Fitting an antibody to a helical face of a CRISPR-associated protein

A histidine stands out from one helix of the target, a CRISPR-associated protein from Bacillota, offering a ring that can both pack and hydrogen-bond. The binder is an antibody Fv. All structures and binding changes here are computed predictions, not measurements.

Target: MFINFSNHPHALWSAEQQTAAQRYGTVVDLAFPAIDPAADEAALDSLATVYADHILHLNPDAVLCQGECTFVYRVVQRLEAAGIPTLAACSRRKSQETTYPDGSTLKRSIFAFAGFRRYGSP

Starting design: VH: QVQLVQSGAEVKKPGASVKVSCKASGYTFTYSLINWMRQAPGQGLEWMGWIFQPDSLITYADKFQGRVTFTLDTSISTAYMELSRLRSDDTAVYYCARSIYGYVYYIAYWGQGTLVTVSS VL: DVVMTQSPLSLPVTLGQPASISCRSSQSLLNYAGINALHWYLQKPGQSPQLLIYLFSNRASGVPDRFSGSGSGTDFTLKISRVEAEDVGVYYCMQNVYYPYTFGQGTKLEIK

Predicted complex (target, then binder):
Amino acid sequence: MFINFSNHPHALWSAEQQTAAQRYGTVVDLAFPAIDPAADEAALDSLATVYADHILHLNPDAVLCQGECTFVYRVVQRLEAAGIPTLAACSRRKSQETTYPDGSTLKRSIFAFAGFRRYGSP
Amino acid sequence: QVQLVQSGAEVKKPGASVKVSCKASGYTFTYSLINWMRQAPGQGLEWMGWIFQPDSLITYADKFQGRVTFTLDTSISTAYMELSRLRSDDTAVYYCARSIYGYVYYIAYWGQGTLVTVSS
Amino acid sequence: DVVMTQSPLSLPVTLGQPASISCRSSQSLLNYAGINALHWYLQKPGQSPQLLIYLFSNRASGVPDRFSGSGSGTDFTLKISRVEAEDVGVYYCMQNVYYPYTFGQGTKLEIK
Repeated sequence: MFINFSNHPHALWSAEQQTAAQRYGTVVDLAFPAIDPAADEAALDSLATVYADHILHLNPDAVLCQGECTFVYRVVQRLEAAGIPTLAACSRRKSQETTYPDGSTLKRSIFAFAGFRRYGSP
Repeated sequence: QVQLVQSGAEVKKPGASVKVSCKASGYTFTYSLINWMRQAPGQGLEWMGWIFQPDSLITYADKFQGRVTFTLDTSISTAYMELSRLRSDDTAVYYCARSIYGYVYYIAYWGQGTLVTVSS
Repeated sequence: DVVMTQSPLSLPVTLGQPASISCRSSQSLLNYAGINALHWYLQKPGQSPQLLIYLFSNRASGVPDRFSGSGSGTDFTLKISRVEAEDVGVYYCMQNVYYPYTFGQGTKLEIK
């Protein structure tokens, strides 16, 4: 089982990202919580305890954990301490430029999946 | 003072549904893990699952999967448990209970219980 | 499911005497944090359960110091150093390490 603990349902991932996750097992979404900017450290510890304990009860092979930094750190800390590989999705920035018939241009940045990286060291 | 006040006793027929309410006071409901338990007459306690605020993260015990639904109404600090397709062996006192978090979590505060009687 | 086995199931005790209740789990209750997640509850007659001991040895707020918990792994004990009349009821051990969370059968403490 691969747990997707992020803001993006796995059905919306690129084929490359879906394939990379499926190497670990069946992908299961777990919705990432909205982190209240007013929450203190004790509230984040409590929230991380609930989510990490729940994830561990599901007995996953790996977990993608990506979202608000201070909460992610607390969750990753707990999962890696229990020996569960915990990952972030790495992205490569690509620039696209469109030139319109009137000579004007639009420059955009897009992000493409570049692989998973583990938070902890094996 | 943490308080959990449950809805009153109910009598139902087999095949019906029941919805038990659990109103919380004396703490911030938005970081609350509410467990549901039941106790058949003269018997021990059985865990049914929990619901967590703010994202309504839910776990059901496998025995109740497909028959039980947990919901929250945060505007009135109230949790609900609905059990469908009732049978006579669903006769029990149903409890809501709030967990406390420290290093790990544990169930600390219980509601007064709601007797649900299922009889034809 | 983790089976929680209590002994004895019936415990008649003379006022002022000690009491001891055993709880054995079918699996180790040592959680991912290295802590034994075993809890004790008292259900007094006509009341809902109340927390006595959390994480095998910690007394809940307002619980008298005559109550103590000990043990590790699969074997846990609740002790009452001097039983009082208000201690009458059914005692349950409970684990929250594995889904589903499970309770022991209960130990009914009565005054002789």

Numbering is sequential along each chain. Binder residues are labelled VH or VL, and unlabelled residues belong to the target.

That histidine, H54, initially lies against VH W50 and VH L57 and hydrogen-bonds to VH T59 and VL Y99. Nearby, VH F52 covers L47 and V50, VH D55 hydrogen-bonds to Y51, and VL Y32 rests on D53 and L56.

Trial 1 puts VH I100V+V104T into CDR-H3, likely giving a better binder than the starting design. VH residue 100 has no stable contact before or after, and VH residue 104 only grazes T49. The change shows in their neighbours: VH Y105 gains packing against S46 and T49 and a hydrogen bond to S46, while VH Y101 leaves V50. The pair may help by reseating the loop, and both mutations carry forward as the running best.

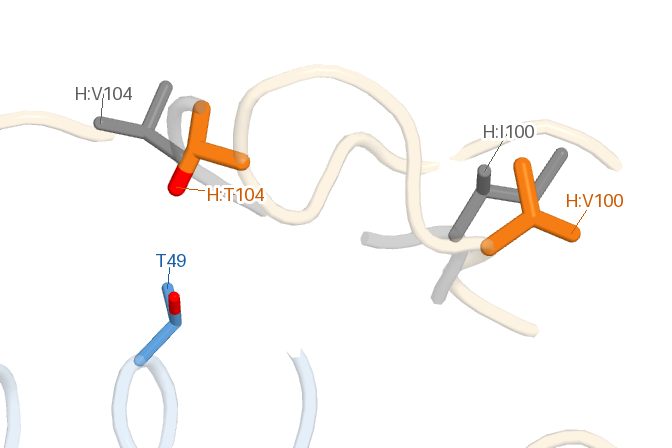
VH V104T and VH I100V near target T49, with old side chains gray, new ones orange and target residues blue. These views use one predicted model apiece and draw its polar contacts as dashes; the description keeps to bonds found in a majority of the models.

With trial 2, VH T59Y and VL Y32L+Y99H, binding would probably be severely compromised. In the running best, VH T59 hydrogen-bonds to H54, VL Y32 lies against L56 and R78, and VL Y99 meets H57. The variant has no reliable pose, so the damage cannot be traced to any one contact.

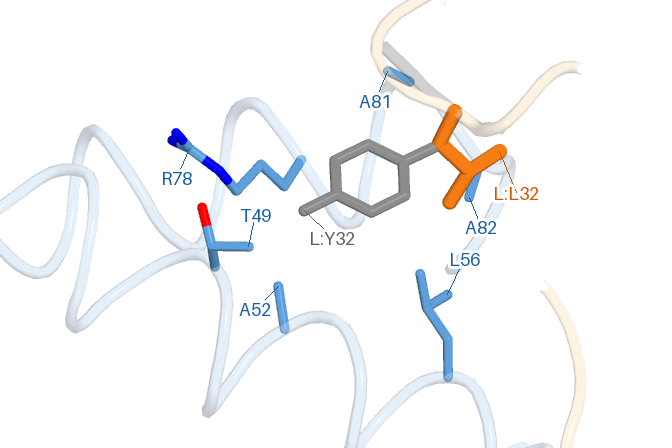
VL Y32L, with the variant laid onto the earlier pose, near target L56, R78, A81 and A82.

Trial 3, VH P54Y+Y105F and VL A33R, is worth a look because it is predicted to improve binding greatly. Where proline makes no lasting contact, VH Y54 reaches from CDR-H2 to pack against L47 and hydrogen-bond to the A34 backbone. VH F105 gives up the hydrogen bond to S46 but still covers S46, T49 and V50. VH Y101 gains a hydrogen bond to T49, VH W50 moves from H54 to V50, and VH Y31 leaves L47.

VL R33 replaces an uninvolved alanine and puts a positive charge near R78, which looks unfavorable. The new tyrosine, bridging a target loop and helix, is a plausible source of the gain, but its share is not isolated. All three mutations join the running best.

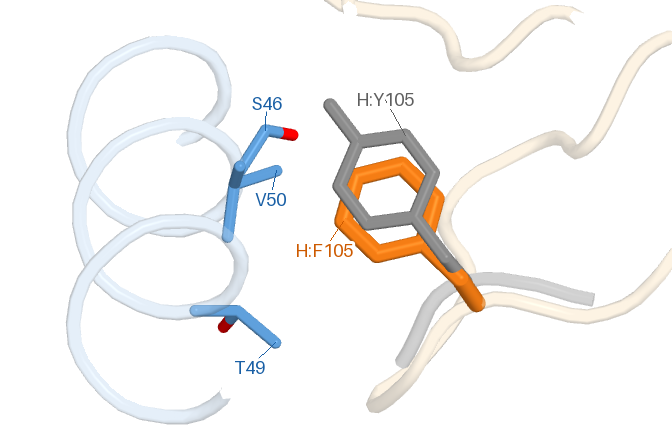
VH Y105F beside target S46, T49 and V50.

Trial 4 introduces VH Y31H+Y54E+L57Y, likely making a far poorer binder than the running best. The old side chains touch A43, the A34 and L47 patch, and Y51 and H54, respectively. A carboxylate beside L47 or a bulkier ring against Y51 could be costly, but without a dependable pose this is conjecture.

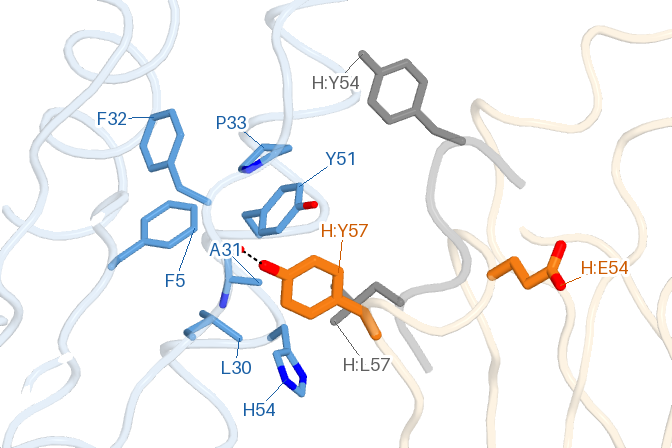
VH L57Y and VH Y54E near target L30, P33, Y51 and H54.

If VH Y54Q and VL Y32F+Y99F are made, as in trial 5, binding probably suffers badly. The glutamine holds neither A34 nor L47. VL Y32 in the running best spreads across L56, R78, A81 and A82, whereas phenylalanine merely brushes Q77 and R78. VH Y101 also loses its hydrogen bond to T49. VL F99 adds D53 to its H57 contact and VL R33 finds a salt bridge with D45, apparently too little to compensate.

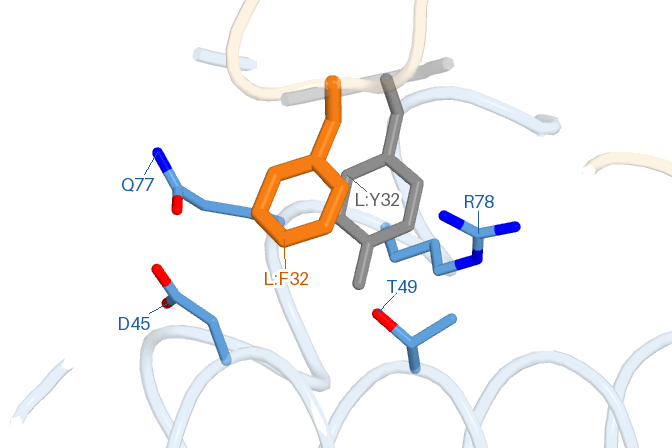
VL Y32F, with the old binder laid onto the new pose, near target D45, T49, Q77 and R78.

Trial 6, VH Y54Q and VL Y99F, deserves a look because it is expected to impair binding, though less severely. VH Q54 only skims P33, A34 and Y51, while VL F99 again meets D53 and H57. This variant differs from the previous one only in keeping VL Y32, so that hydroxyl seems to matter in this background, perhaps by positioning the ring.

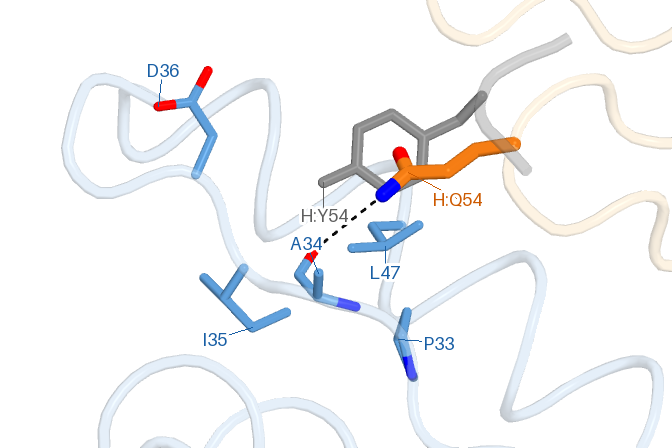
VH Y54Q near target P33, A34 and L47.

Trial 7 brings in VH Y31I and VL Y32Q, likely a poorer binder than the running best. VH residue 31 trades A43 for S46. VL Q32 keeps L56 and hydrogen-bonds to its backbone, but abandons R78, A81 and A82. The pose shifts, adding VL hydrogen bonds to H54 and H57 while breaking the one from VH T59 to H54. The new polar contacts seem a poor exchange for broad aromatic packing.

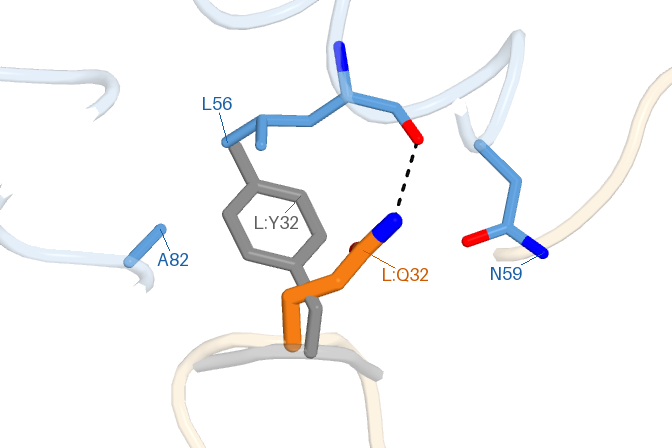
VL Y32Q, with the old binder laid onto the new pose, near target L56, N59 and A82.

With trial 8, VH Y31V+W50I, binding would probably be much weaker. The aromatic rings resting on A43 and V50 both give way to smaller, branched side chains. These may leave gaps over such small target residues, though no trustworthy pose emerges to show it.

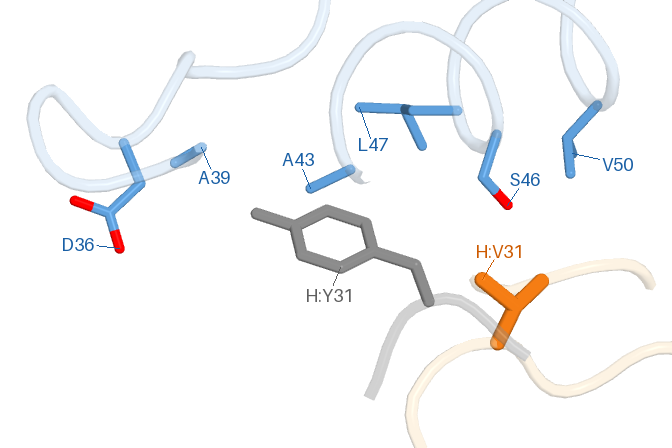
VH Y31V near target A39, A43, S46 and L47.

Trial 9, VH L33F+Y54P+D55K, merits a look because predicted binding falls sharply. VH F33 still contacts V50, but proline lets go of A34 and L47, and lysine leans on P33 instead of hydrogen-bonding to Y51. Despite new contacts elsewhere with L47 and H57, VH W50 leaves V50 and VH T59 loses its bond to H54, suggesting that much of CDR-H2 has loosened.

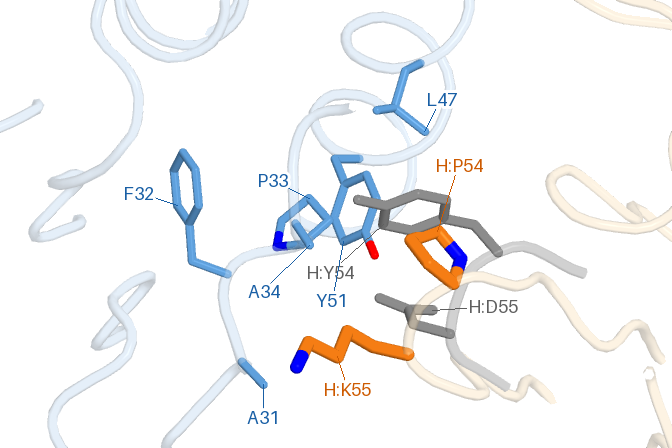
VH D55K and VH Y54P, with the old binder laid onto the new pose, near target P33, A34, L47 and Y51.

Trial 10 makes VH D55P+L57I+F105N, likely a much poorer binder than the running best. Isoleucine preserves the packing against Y51 and H54, but proline cannot replace the aspartate's hydrogen bond to Y51. VH N105 hydrogen-bonds to D53 instead of covering S46, T49 and V50, and the VH T59 bond to H54 disappears. VH Y101 picks up contacts with S46 and V50, seemingly not enough.

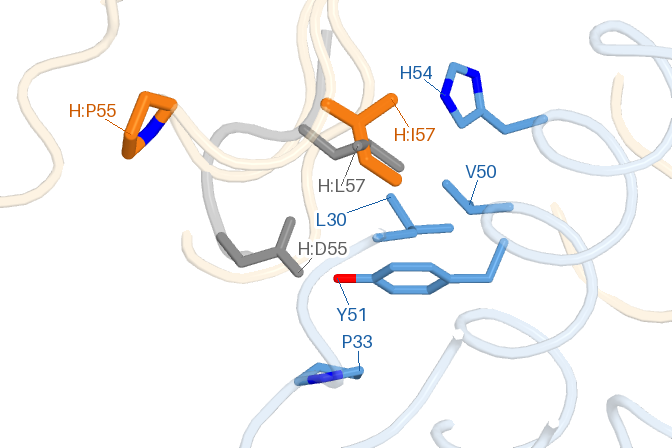
VH L57I and VH D55P near target P33, Y51 and H54.

If VH L33I+F52R+T59Q is made, as in trial 11, binding is probably heavily compromised. VH L33 and VH F52 share the cover of V50, the latter also reaching L47, and VH T59 hydrogen-bonds to H54. Burying arginine on that nonpolar patch is a reasonable suspect, but the variant cannot be placed with confidence.

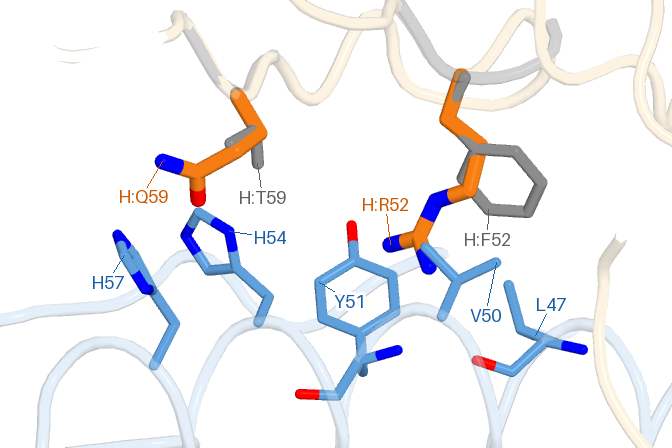
VH F52R and VH T59Q, with the variant laid onto the earlier pose, near target L47, V50 and H54.

Trial 12, VH Y54H+L57R and VL Y99R, is worth a look because modelled binding drops steeply. Histidine shortens the side chain that reaches A34 and L47, and arginines replace the residues lying against Y51, H54 and H57. Long, charged side chains may suit these rings poorly, although there is no convincing pose to inspect.

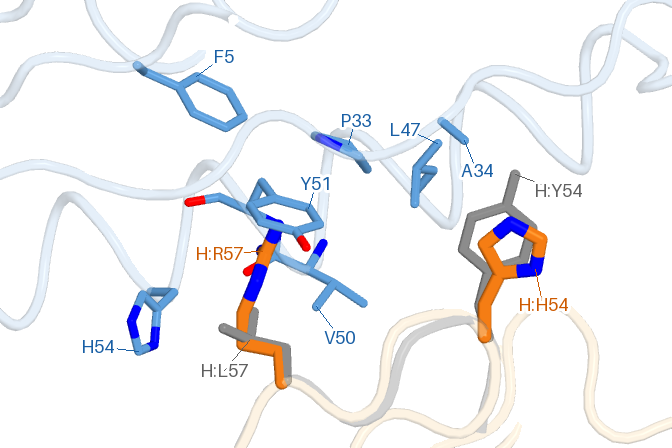
VH L57R and VH Y54H, with the variant laid onto the earlier pose, near target A34, L47, Y51 and H54.

Trial 13 introduces VH Y31H+Y54W+I58N, likely a poorer binder than the running best. Tryptophan keeps the A34 hydrogen bond and L47 packing, and adds D36. VH H31, however, only grazes A43. VH residue 58 remains marginal to H54, but neighbouring VH T59 loses its hydrogen bond there. The cost may therefore lie outside the tryptophan, though the mutations are not separated.

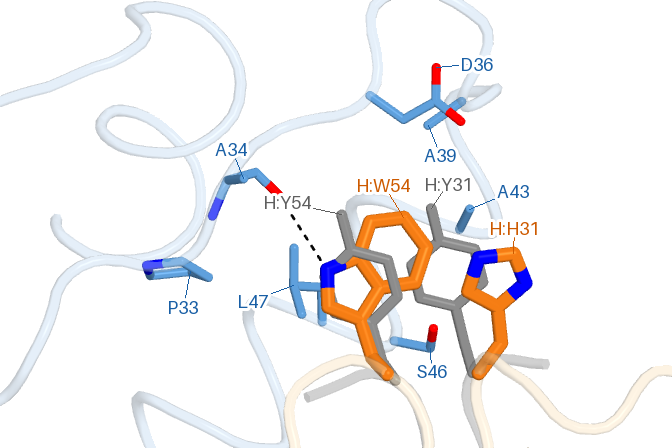
VH Y54W and VH Y31H near target A34, D36, A43 and L47.

With trial 14, VH Y31D+D55T and VL Y32L, binding would probably be far weaker. Threonine preserves the hydrogen bond and packing with Y51, but VH D31 leaves A43 and VL L32 retains only L56. As the pose shifts, VH L33 and VH W50 come off V50 and VH Y54 loses its bond to A34. Removing tyrosines from both ends of the site may let the antibody slide.

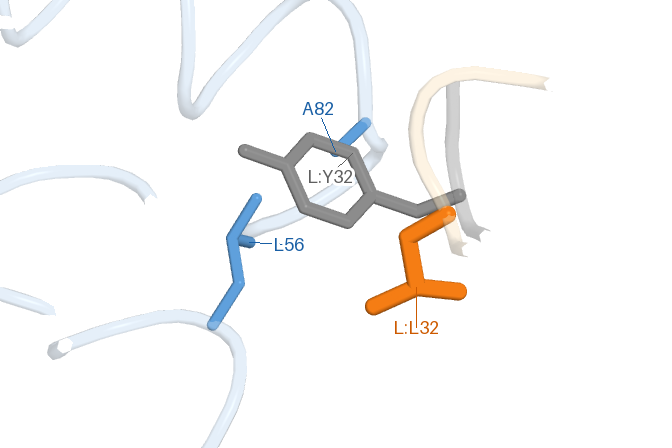
VL Y32L, with the old binder laid onto the new pose, near target L56 and A82.

Trial 15, VH L33I and VL R33D, deserves a look because it is predicted to impair binding. Isoleucine still touches V50, and aspartate removes the like charge beside R78 without finding a partner. VH Y101 loses its hydrogen bond to T49, while VH Y31 regains L47. These contacts do not clearly explain the decline.

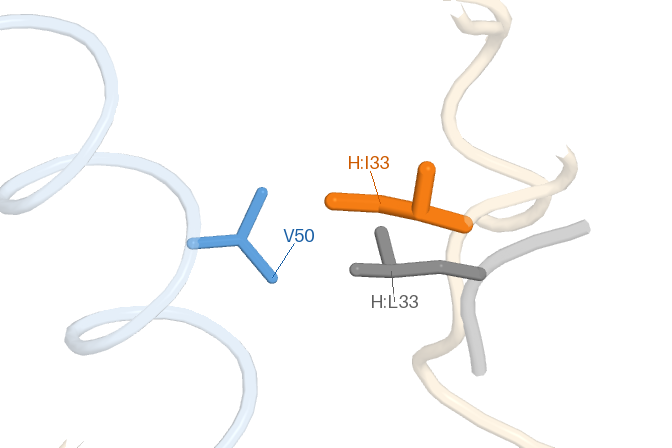
VH L33I beside target V50.

The best design overall is that of trial 3, carrying VH P54Y+I100V+V104T+Y105F and VL A33R. It is predicted to bind far better than the start, with moderate confidence in the modelled interface.

Final design: VH: QVQLVQSGAEVKKPGASVKVSCKASGYTFTYSLINWMRQAPGQGLEWMGWIFQYDSLITYADKFQGRVTFTLDTSISTAYMELSRLRSDDTAVYYCARSVYGYTFYIAYWGQGTLVTVSS VL: DVVMTQSPLSLPVTLGQPASISCRSSQSLLNYRGINALHWYLQKPGQSPQLLIYLFSNRASGVPDRFSGSGSGTDFTLKISRVEAEDVGVYYCMQNVYYPYTFGQGTKLEIK

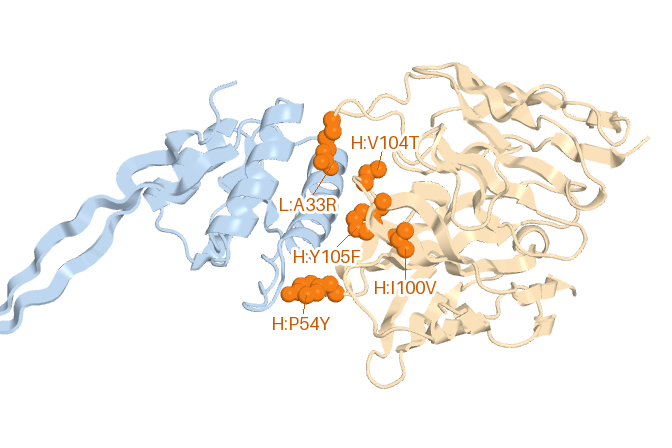
The final complex, with the target pale blue, the binder pale orange and side chains that differ from the start as orange spheres.

The predictions favor a largely aromatic cover for this helical face: VH L33, VH W50, VH F52 and VH F105 around V50, with VH Y101 along D45, S46 and T49. At VH position 54 they favor a ring that packs against L47 while donating a hydrogen bond to the A34 backbone. Y51 and H54 appear to suit short hydrogen-bonding partners, VH D55 and VH T59, with aliphatic VH L57 between them. Tyrosines hold the edges: VH Y31 at A43, VL Y99 at H57, and VL Y32 across L56, R78, A81 and A82.

The predictions disfavor shrinking those aromatics, removing the VL Y32 hydroxyl, or adding charge against L47, V50 and the target's rings, and new hydrogen bonds do not reliably repay lost packing. Because the mutations come in groups, most of these preferences are inferred from combinations.